# A nanobody against a STAS domain, substitution by substitution

The starting design was a nanobody (VHH) modelled against a STAS domain-containing protein from Hyphomicrobiales, with its CDR3 lying along a target strand and its CDR2 against nearby loops. All structures and binding outcomes described here were computed, and none was measured at the bench.

Target sequence: MAKVVLIGEDMDAAAMARLKPLFEELAAGTDDVTLDLTGVDFVDSSGIGGLVFLYKRLRLGSRKLRLRGARGQPLQLIAHLRLSDLIEGGKA

Starting nanobody: QVQLQESGGGLVQPGGSLRLSCAASGFTFSKNLMTWVRQAPEKGLEWVSVILANGGKTTYADSVKGRFTVSRDNAKNTLYLQMNSLKPEDAAQYYCAKIDLRRPILEHAVRGQGTQVTVSS

Co-folded model of the target and the binder:
């Protein structure tokens, strides 16, 4: 079953420092991961680093990373980084 | 401490409607995002919806989009789930939940005792 993580805050350096142990745990696990970004209005370079870290680690284990609830800046950033395939439901 | 009490479940026919309520206490409800989850027999916990503290943004599982509406009344410390066009697949124990932002995995969220929704003819 996929692990569901409700980020619930902007993904900046402080948030990502707090979430780093969890992201490392998820990467070391065996489940797919879904990140809910409903509560996220902003993602900076630290947040990008966390997303890319998790994506690459899960991909190595043939595990899926899904993103849901992204809007505004986070959604535009994901599109610019060509990571839109991770968005739950994807593009049409 | 954190206490959540779900209510409003029951037996309905397919296509019917129910409105669930969740009374919250022991924390600042208006500053916390809230979520609904459900669990059917022999199934894992399924995320249903999330709503931000101010009610301004919501997200739903694909299986309930267009049929369910989450809302909140911060003056009453109450979370709601309006369920329309109910299907047998929606039968489950429904929980409201509060996450800990330090470790925001849904399975670690604080939940109430739940309220049972049964859908049958």
């Amino acid at each position: 079953m996929a692990k569901v993580v409700l980020i619930g805050e902007d993904m900046d350096a402080a948030a990502m420092a707090r979430l780093k142990p969890l992201f490392e745990e998820l990467a070391a696990g065996t489940d797919d991961v879904t990140l809910d970004l409903t509560g996220v209005d902003f993602v900076d370079s630290s947040g990008i680093g966390g997303l890319v870290f998790l994506y690459k680690r899960l991909r190595l284990g043939s595990r899926k990373l899904r993103l849901r609830g992204a809007r505004g800046q986070p959604l535009q950033l994901i599109a610019h980084l060509r990571l839109s395939d991770l968005i739950e439901g994807g593009k049409a | 401490q954190v206490q959540l009490q779900e209510s409003g479940g029951g037996l309905v026919q397919p296509g019917g409607s129910l409105r669930l309520s969740c009374a919250a206490s022991g924390f600042t409800f208006s500053k916390n995002l809230m979520t609904w989850v459900r669990q059917a027999p022999e199934k894992g916990l399924e995320w249903v919806s999330v709503i931000l503290a101010n009610g301004g943004k919501t997200t739903y599982a694909d299986s309930v989009k267009g049929r369910f509406t989450v809302s909140r009344d911060n003056a009453k410390n109450t979370l709601y789930l309006q369920m329309n066009s109910l299907k047998p697949e929606d039968a489950a124990q429904y929980y409201c939940a509060k996450i800990d932002l330090r470790r925001p995995i849904l399975e670690h969220a604080v939940r109430g005792q739940g309220t049972q929704v049964t859908v049958s003819s």

Residues are numbered sequentially along each chain, not by an antibody scheme. In CDR3, P104 and L106 made backbone hydrogen bonds with the target's L6 and V4, while R103 and E107 formed salt bridges with its E25 and K3. The binder's T35, V50 and I99 also gathered around target L6. In CDR2, K57 paired with the target's D41, and T58 and T59 hydrogen-bonded to its R71 and T38.

## 1. P104F

P104F, in CDR3, gave a far poorer predicted binder. The proline had nestled among the target's V5, L6, L19 and L22; with phenylalanine, the nanobody could not be placed reliably. The site probably suited a compact ring that also held the backbone in shape for hydrogen bonding. The start remained the running best.

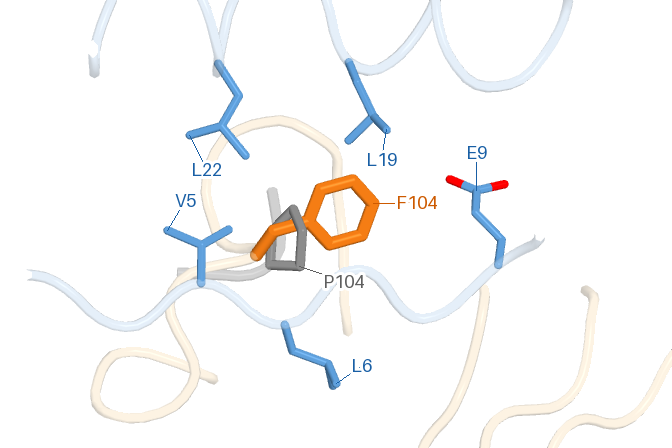
P104F near target V5, L6, L19 and L22, with the old side chain in gray, the new one in orange and target residues in blue. In every panel, a dashed line is a polar contact in that particular model; the description keeps to bonds found in a majority of the models.

## 2. L52F and R103D

With L52F in CDR2 and R103D in CDR3, predicted binding was weaker, and neither was kept. Phenylalanine touched the target's G8 and G39, where leucine had touched T38 and G39. Aspartate, being negative, could not preserve arginine's salt bridge to target E25. The binder's V50 and T58 also lost contacts, although its W47 gained target D36. Either substitution could have been responsible.

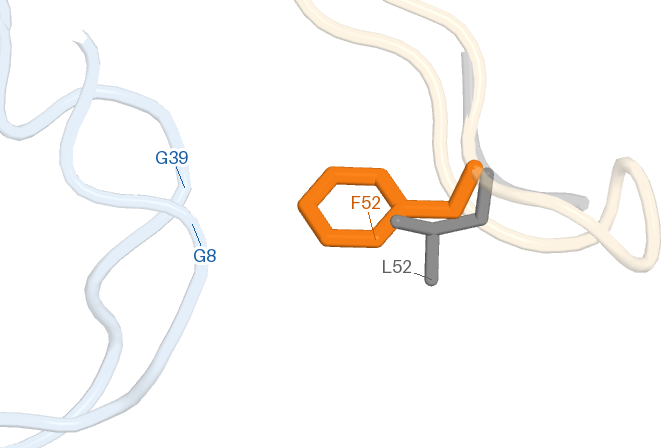
L52F beside target G8 and G39, with the old binder laid onto the new pose.

## 3. V50A

Predicted affinity was about the same after V50A in CDR2. Alanine gave up valine's contacts with the target's L6 and T38. Meanwhile, framework residue W47 switched from target R68 to T38, and the binder's L52 lost its packing. Valine's contacts therefore seemed dispensable, but the running best kept V50.

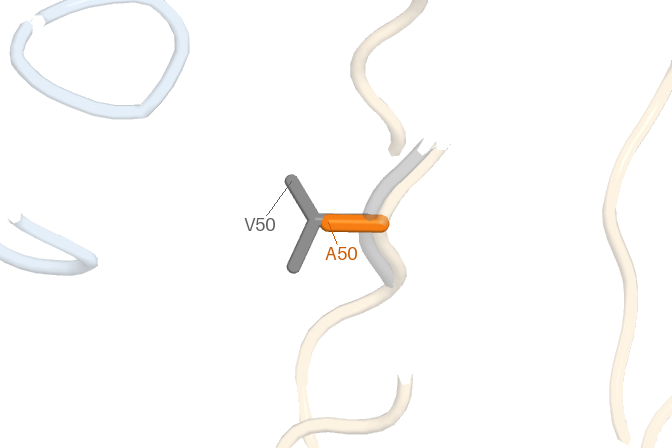
V50A, with the old binder laid onto the new pose and no target residue near enough to draw.

## 4. I105F

The CDR3 substitution I105F had a strongly negative predicted effect and was dropped. Isoleucine had rested against L22 in a target helix, whereas the new design yielded no dependable model of the complex. A broad, rigid ring may have been too bulky between the two binder residues bonded to the target's strand.

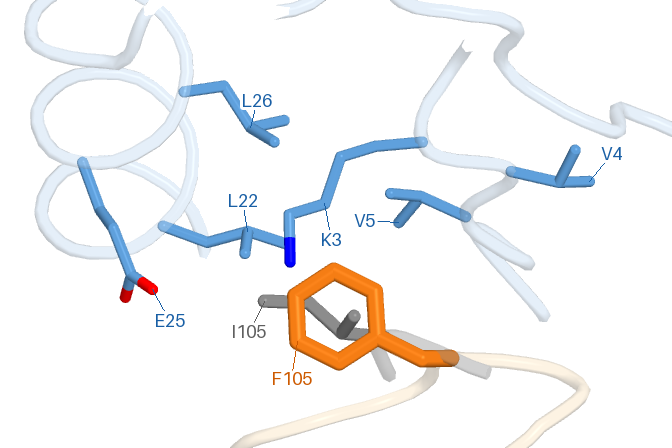
I105F among target K3, V4, V5, L22, E25 and L26.

## 5. P104R and I105Y

Predicted affinity fell when P104R and I105Y were combined. Both original residues had met hydrophobic target side chains, but the new arrangement was too uncertain to assign contacts. Placing a charge in the proline's nonpolar site and enlarging its neighbor were both plausible costs. The start was still the running best.

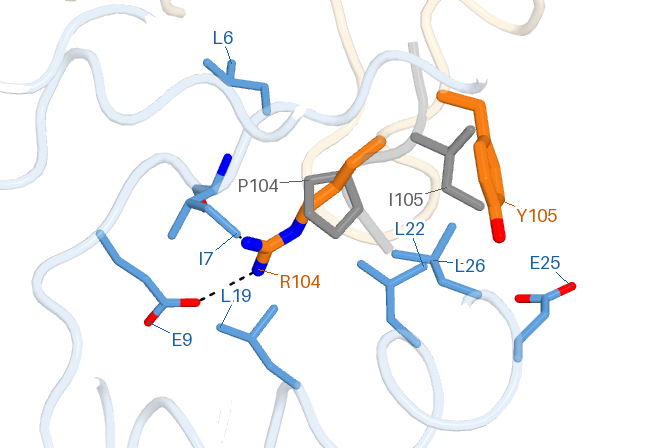
P104R and I105Y near target L6, L19, L22, E25 and L26.

## 6. L101G

L101G, also in CDR3, produced a better predicted binder, which became the running best. Leucine had lain against the target's G8, while glycine made no lasting contact, so the contacts did not explain the gain. Glycine allows backbone angles that other residues disfavor, and perhaps it let the loop settle more comfortably.

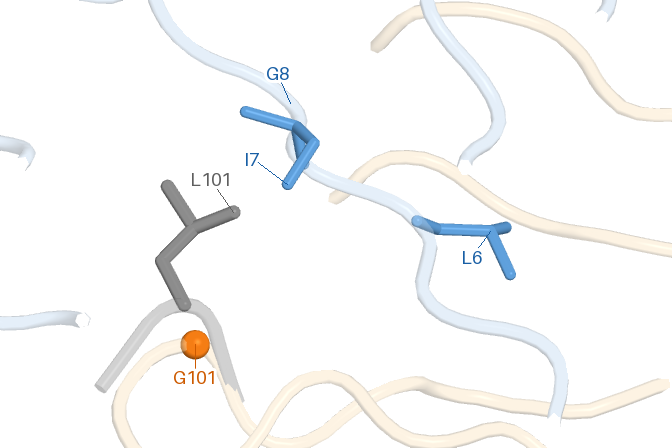
L101G beside target L6, I7 and G8.

## 7. I105Y

Added to the design carrying G101, I105Y made predicted binding much weaker and was discarded. In this background, isoleucine touched the target's K3. Tyrosine reached target K3, V5, L22 and L26 and hydrogen-bonded to E25, but the binder's P104 lost contact with target L19. The ring may have gained its contacts by unseating its neighbor: a residue can touch more of the target while the whole interface suffers.

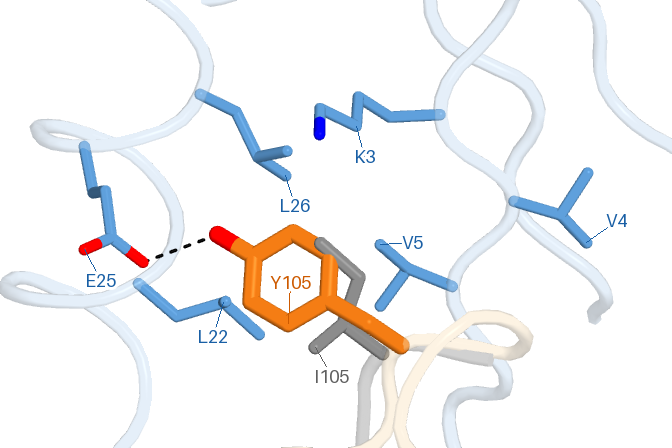
I105Y with target K3, V5, L22, E25 and L26.

## 8. L33V and E107Y

Pairing L33V in CDR1 with E107Y in CDR3 sent predicted affinity sharply down, so both were left behind. The binder's L33 had only grazed target L6 and G8, whereas E107 had formed a salt bridge with target K3. No trustworthy placement emerged for the new design. Losing the charge pair was a likely cause, though neither substitution was tested alone.

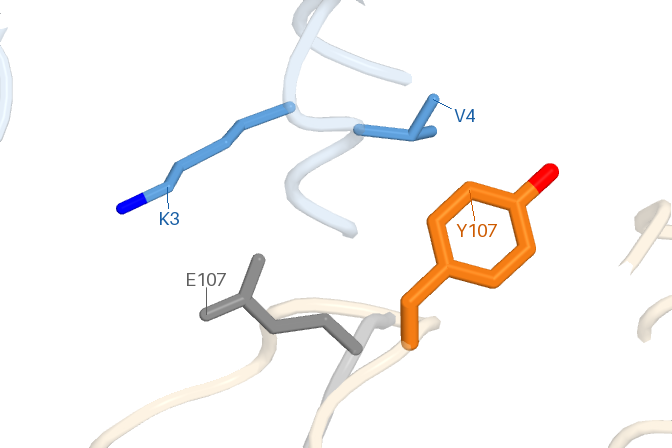
E107Y next to target K3 and V4.

## 9. T59Y

The design with T59Y in CDR2 was a much poorer predicted binder, and T59 stayed. Threonine had sat against the target's T38 and hydrogen-bonded to both T38 and R71. With tyrosine, the nanobody's position became uncertain. Both side chains carry a hydroxyl, but tyrosine holds it much farther from the backbone, probably too far for this close approach.

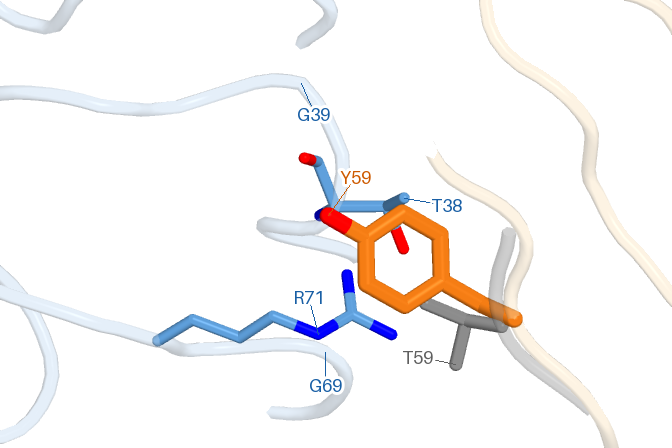
T59Y near target T38, G39, G69 and R71, with the variant laid onto the earlier design's pose.

## 10. L52N

Predicted binding grew stronger with L52N in CDR2, which joined G101 in the running best. Asparagine retained leucine's contact with target T38 but not with G39. Elsewhere, the binder's V50 gained target D36, and its T59 stopped packing against target T38. A polar side chain may have suited this loop better, although no new hydrogen bond appeared.

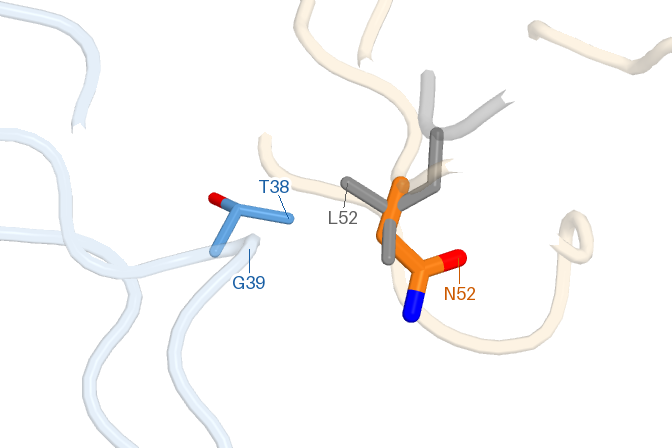
L52N beside target T38 and G39.

## 11. N54S

The predicted effect of N54S was neutral. Neither asparagine nor serine at this CDR2 position engaged the target consistently, so exchanging one small polar residue for another presumably disturbed little. The running best retained N54.

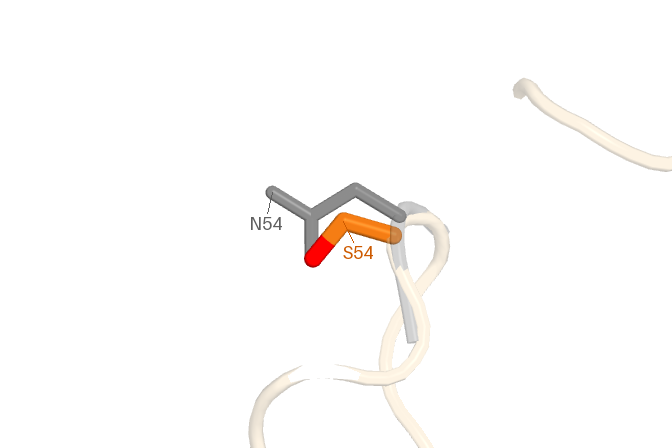
N54S, with no target residue close enough to be shown.

## 12. V50I and T58D

Together, the CDR2 substitutions V50I and T58D lowered predicted affinity and were not carried forward. Isoleucine met the target's L6, D36 and T38 just as valine had, and aspartate preserved the backbone hydrogen bond to target R71. These unchanged contacts left the decline unexplained; either the added bulk or the added charge might have mattered.

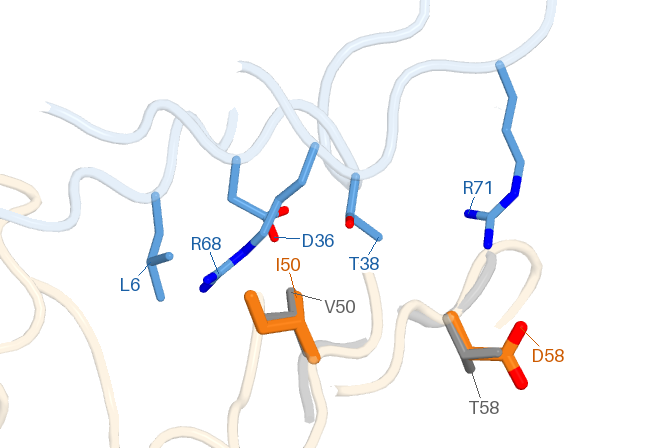
V50I and T58D with target L6, D36, T38, R68 and R71.

## 13. I99V and G101K

Predicted affinity rose with I99V and G101K in CDR3, and this design became the running best. Valine kept isoleucine's contact with target L6, and lysine, like glycine in the preceding running best, only brushed target E9 and L19. The binder's P104 regained packing against target L6, while its V50 lost target L6 and D36. A smaller residue at 99 may have eased the fit, or lysine may have been attracted to target E9, but their contributions could not be separated.

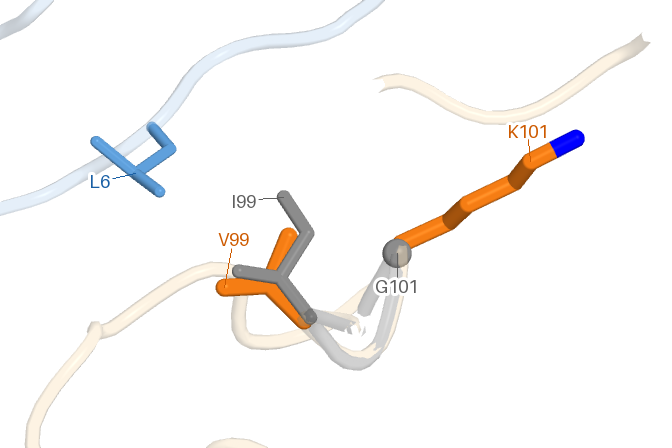
I99V and G101K near target L6.

## 14. I105G

I105G weakened predicted binding, so isoleucine was retained. It had leaned on the target's K3, whereas glycine merely skimmed target V4 and V5. The binder's R103 also lost its salt bridge to target E25, and P104 its packing against target L6. Taken with the aromatic substitutions, this suggested that a medium-sized side chain at 105 supported the loop without crowding it.

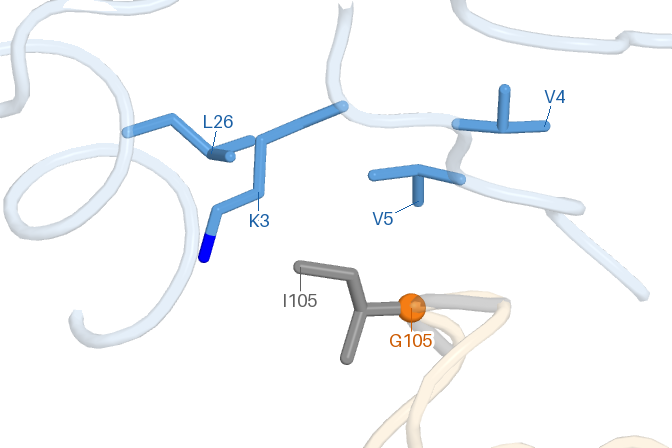
I105G among target K3, V4, V5 and L26.

## 15. N52S

N52S left predicted binding essentially unchanged. By now, the binder's N52 made only glancing contact with target T38 and G39, and serine did likewise. Either small polar residue seemed acceptable here, and the running best stayed as it was.

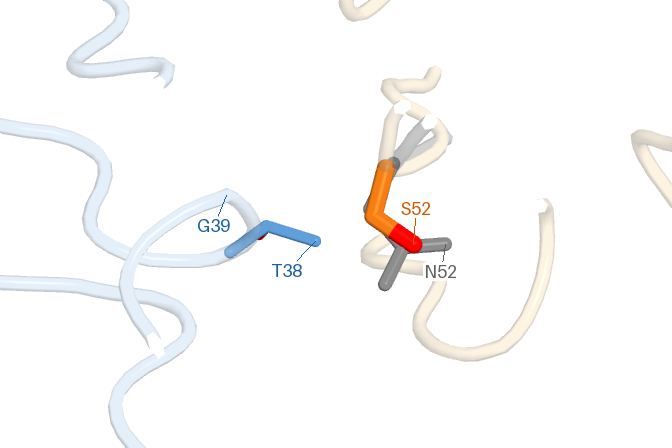
N52S beside target T38 and G39.

## 16. L33W and V99Y

L33W in CDR1 and V99Y in CDR3 together had a large negative predicted effect and were rejected. Tryptophan met target E9 in place of leucine's partners, L6 and G8. Tyrosine kept valine's contact with target L6, added G8 and hydrogen-bonded to the backbone of both. However, the nanobody shifted: its T35, W47 and V50 lost their respective contacts with target L6, R68 and T38. The binder's W47 found new partners and its D62 paired with target R71, apparently without making up the loss. The combined bulk probably pushed the binder out of position.

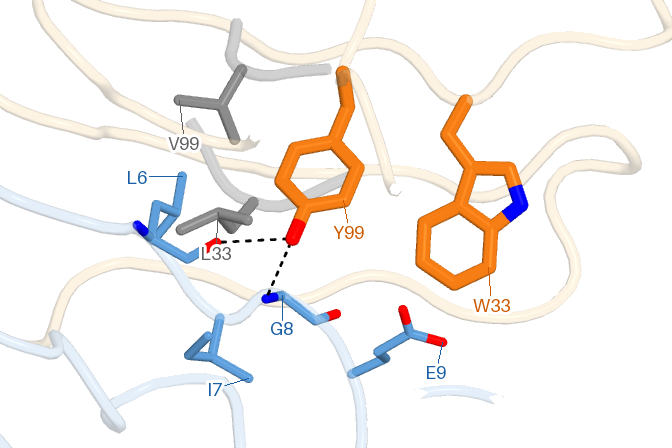
L33W and V99Y near target L6, I7, G8 and E9.

## The final design and what the target favors

The best design overall was design 13, which differed from the start by L52N, I99V and L101K, the last by way of glycine. It was a far better predicted binder than the start, and its interface was modelled with confidence.

Final nanobody: QVQLQESGGGLVQPGGSLRLSCAASGFTFSKNLMTWVRQAPEKGLEWVSVINANGGKTTYADSVKGRFTVSRDNAKNTLYLQMNSLKPEDAAQYYCAKVDKRRPILEHAVRGQGTQVTVSS

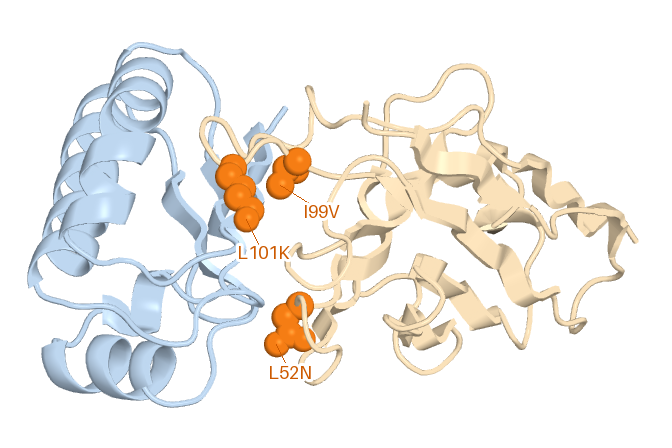
The whole final complex, with the target in pale blue, the binder in pale orange and the side chains that differ from the start as orange spheres.

The predictions favored a CDR3 bonded to the target's strand through the backbones of P104 and L106, with compact proline against target L19 and L22 and medium-sized isoleucine at 105. Flanking charges, positive at binder position 103 and negative at 107, matched target E25 and K3, although neither was changed alone. Around target L6, modest side chains such as the binder's L33, T35 and V99 were preferred. In CDR2, K57, the T58 backbone and short, hydroxyl-bearing T59 held the target's loops.

Small polar residues suited binder positions 52 and 54, and designs with glycine or lysine at 101 fared better than those with leucine. The predictions argued against aromatic rings at 59, 104 or 105, against enlarging 33 and 99 together, and against removing the side chain at 105.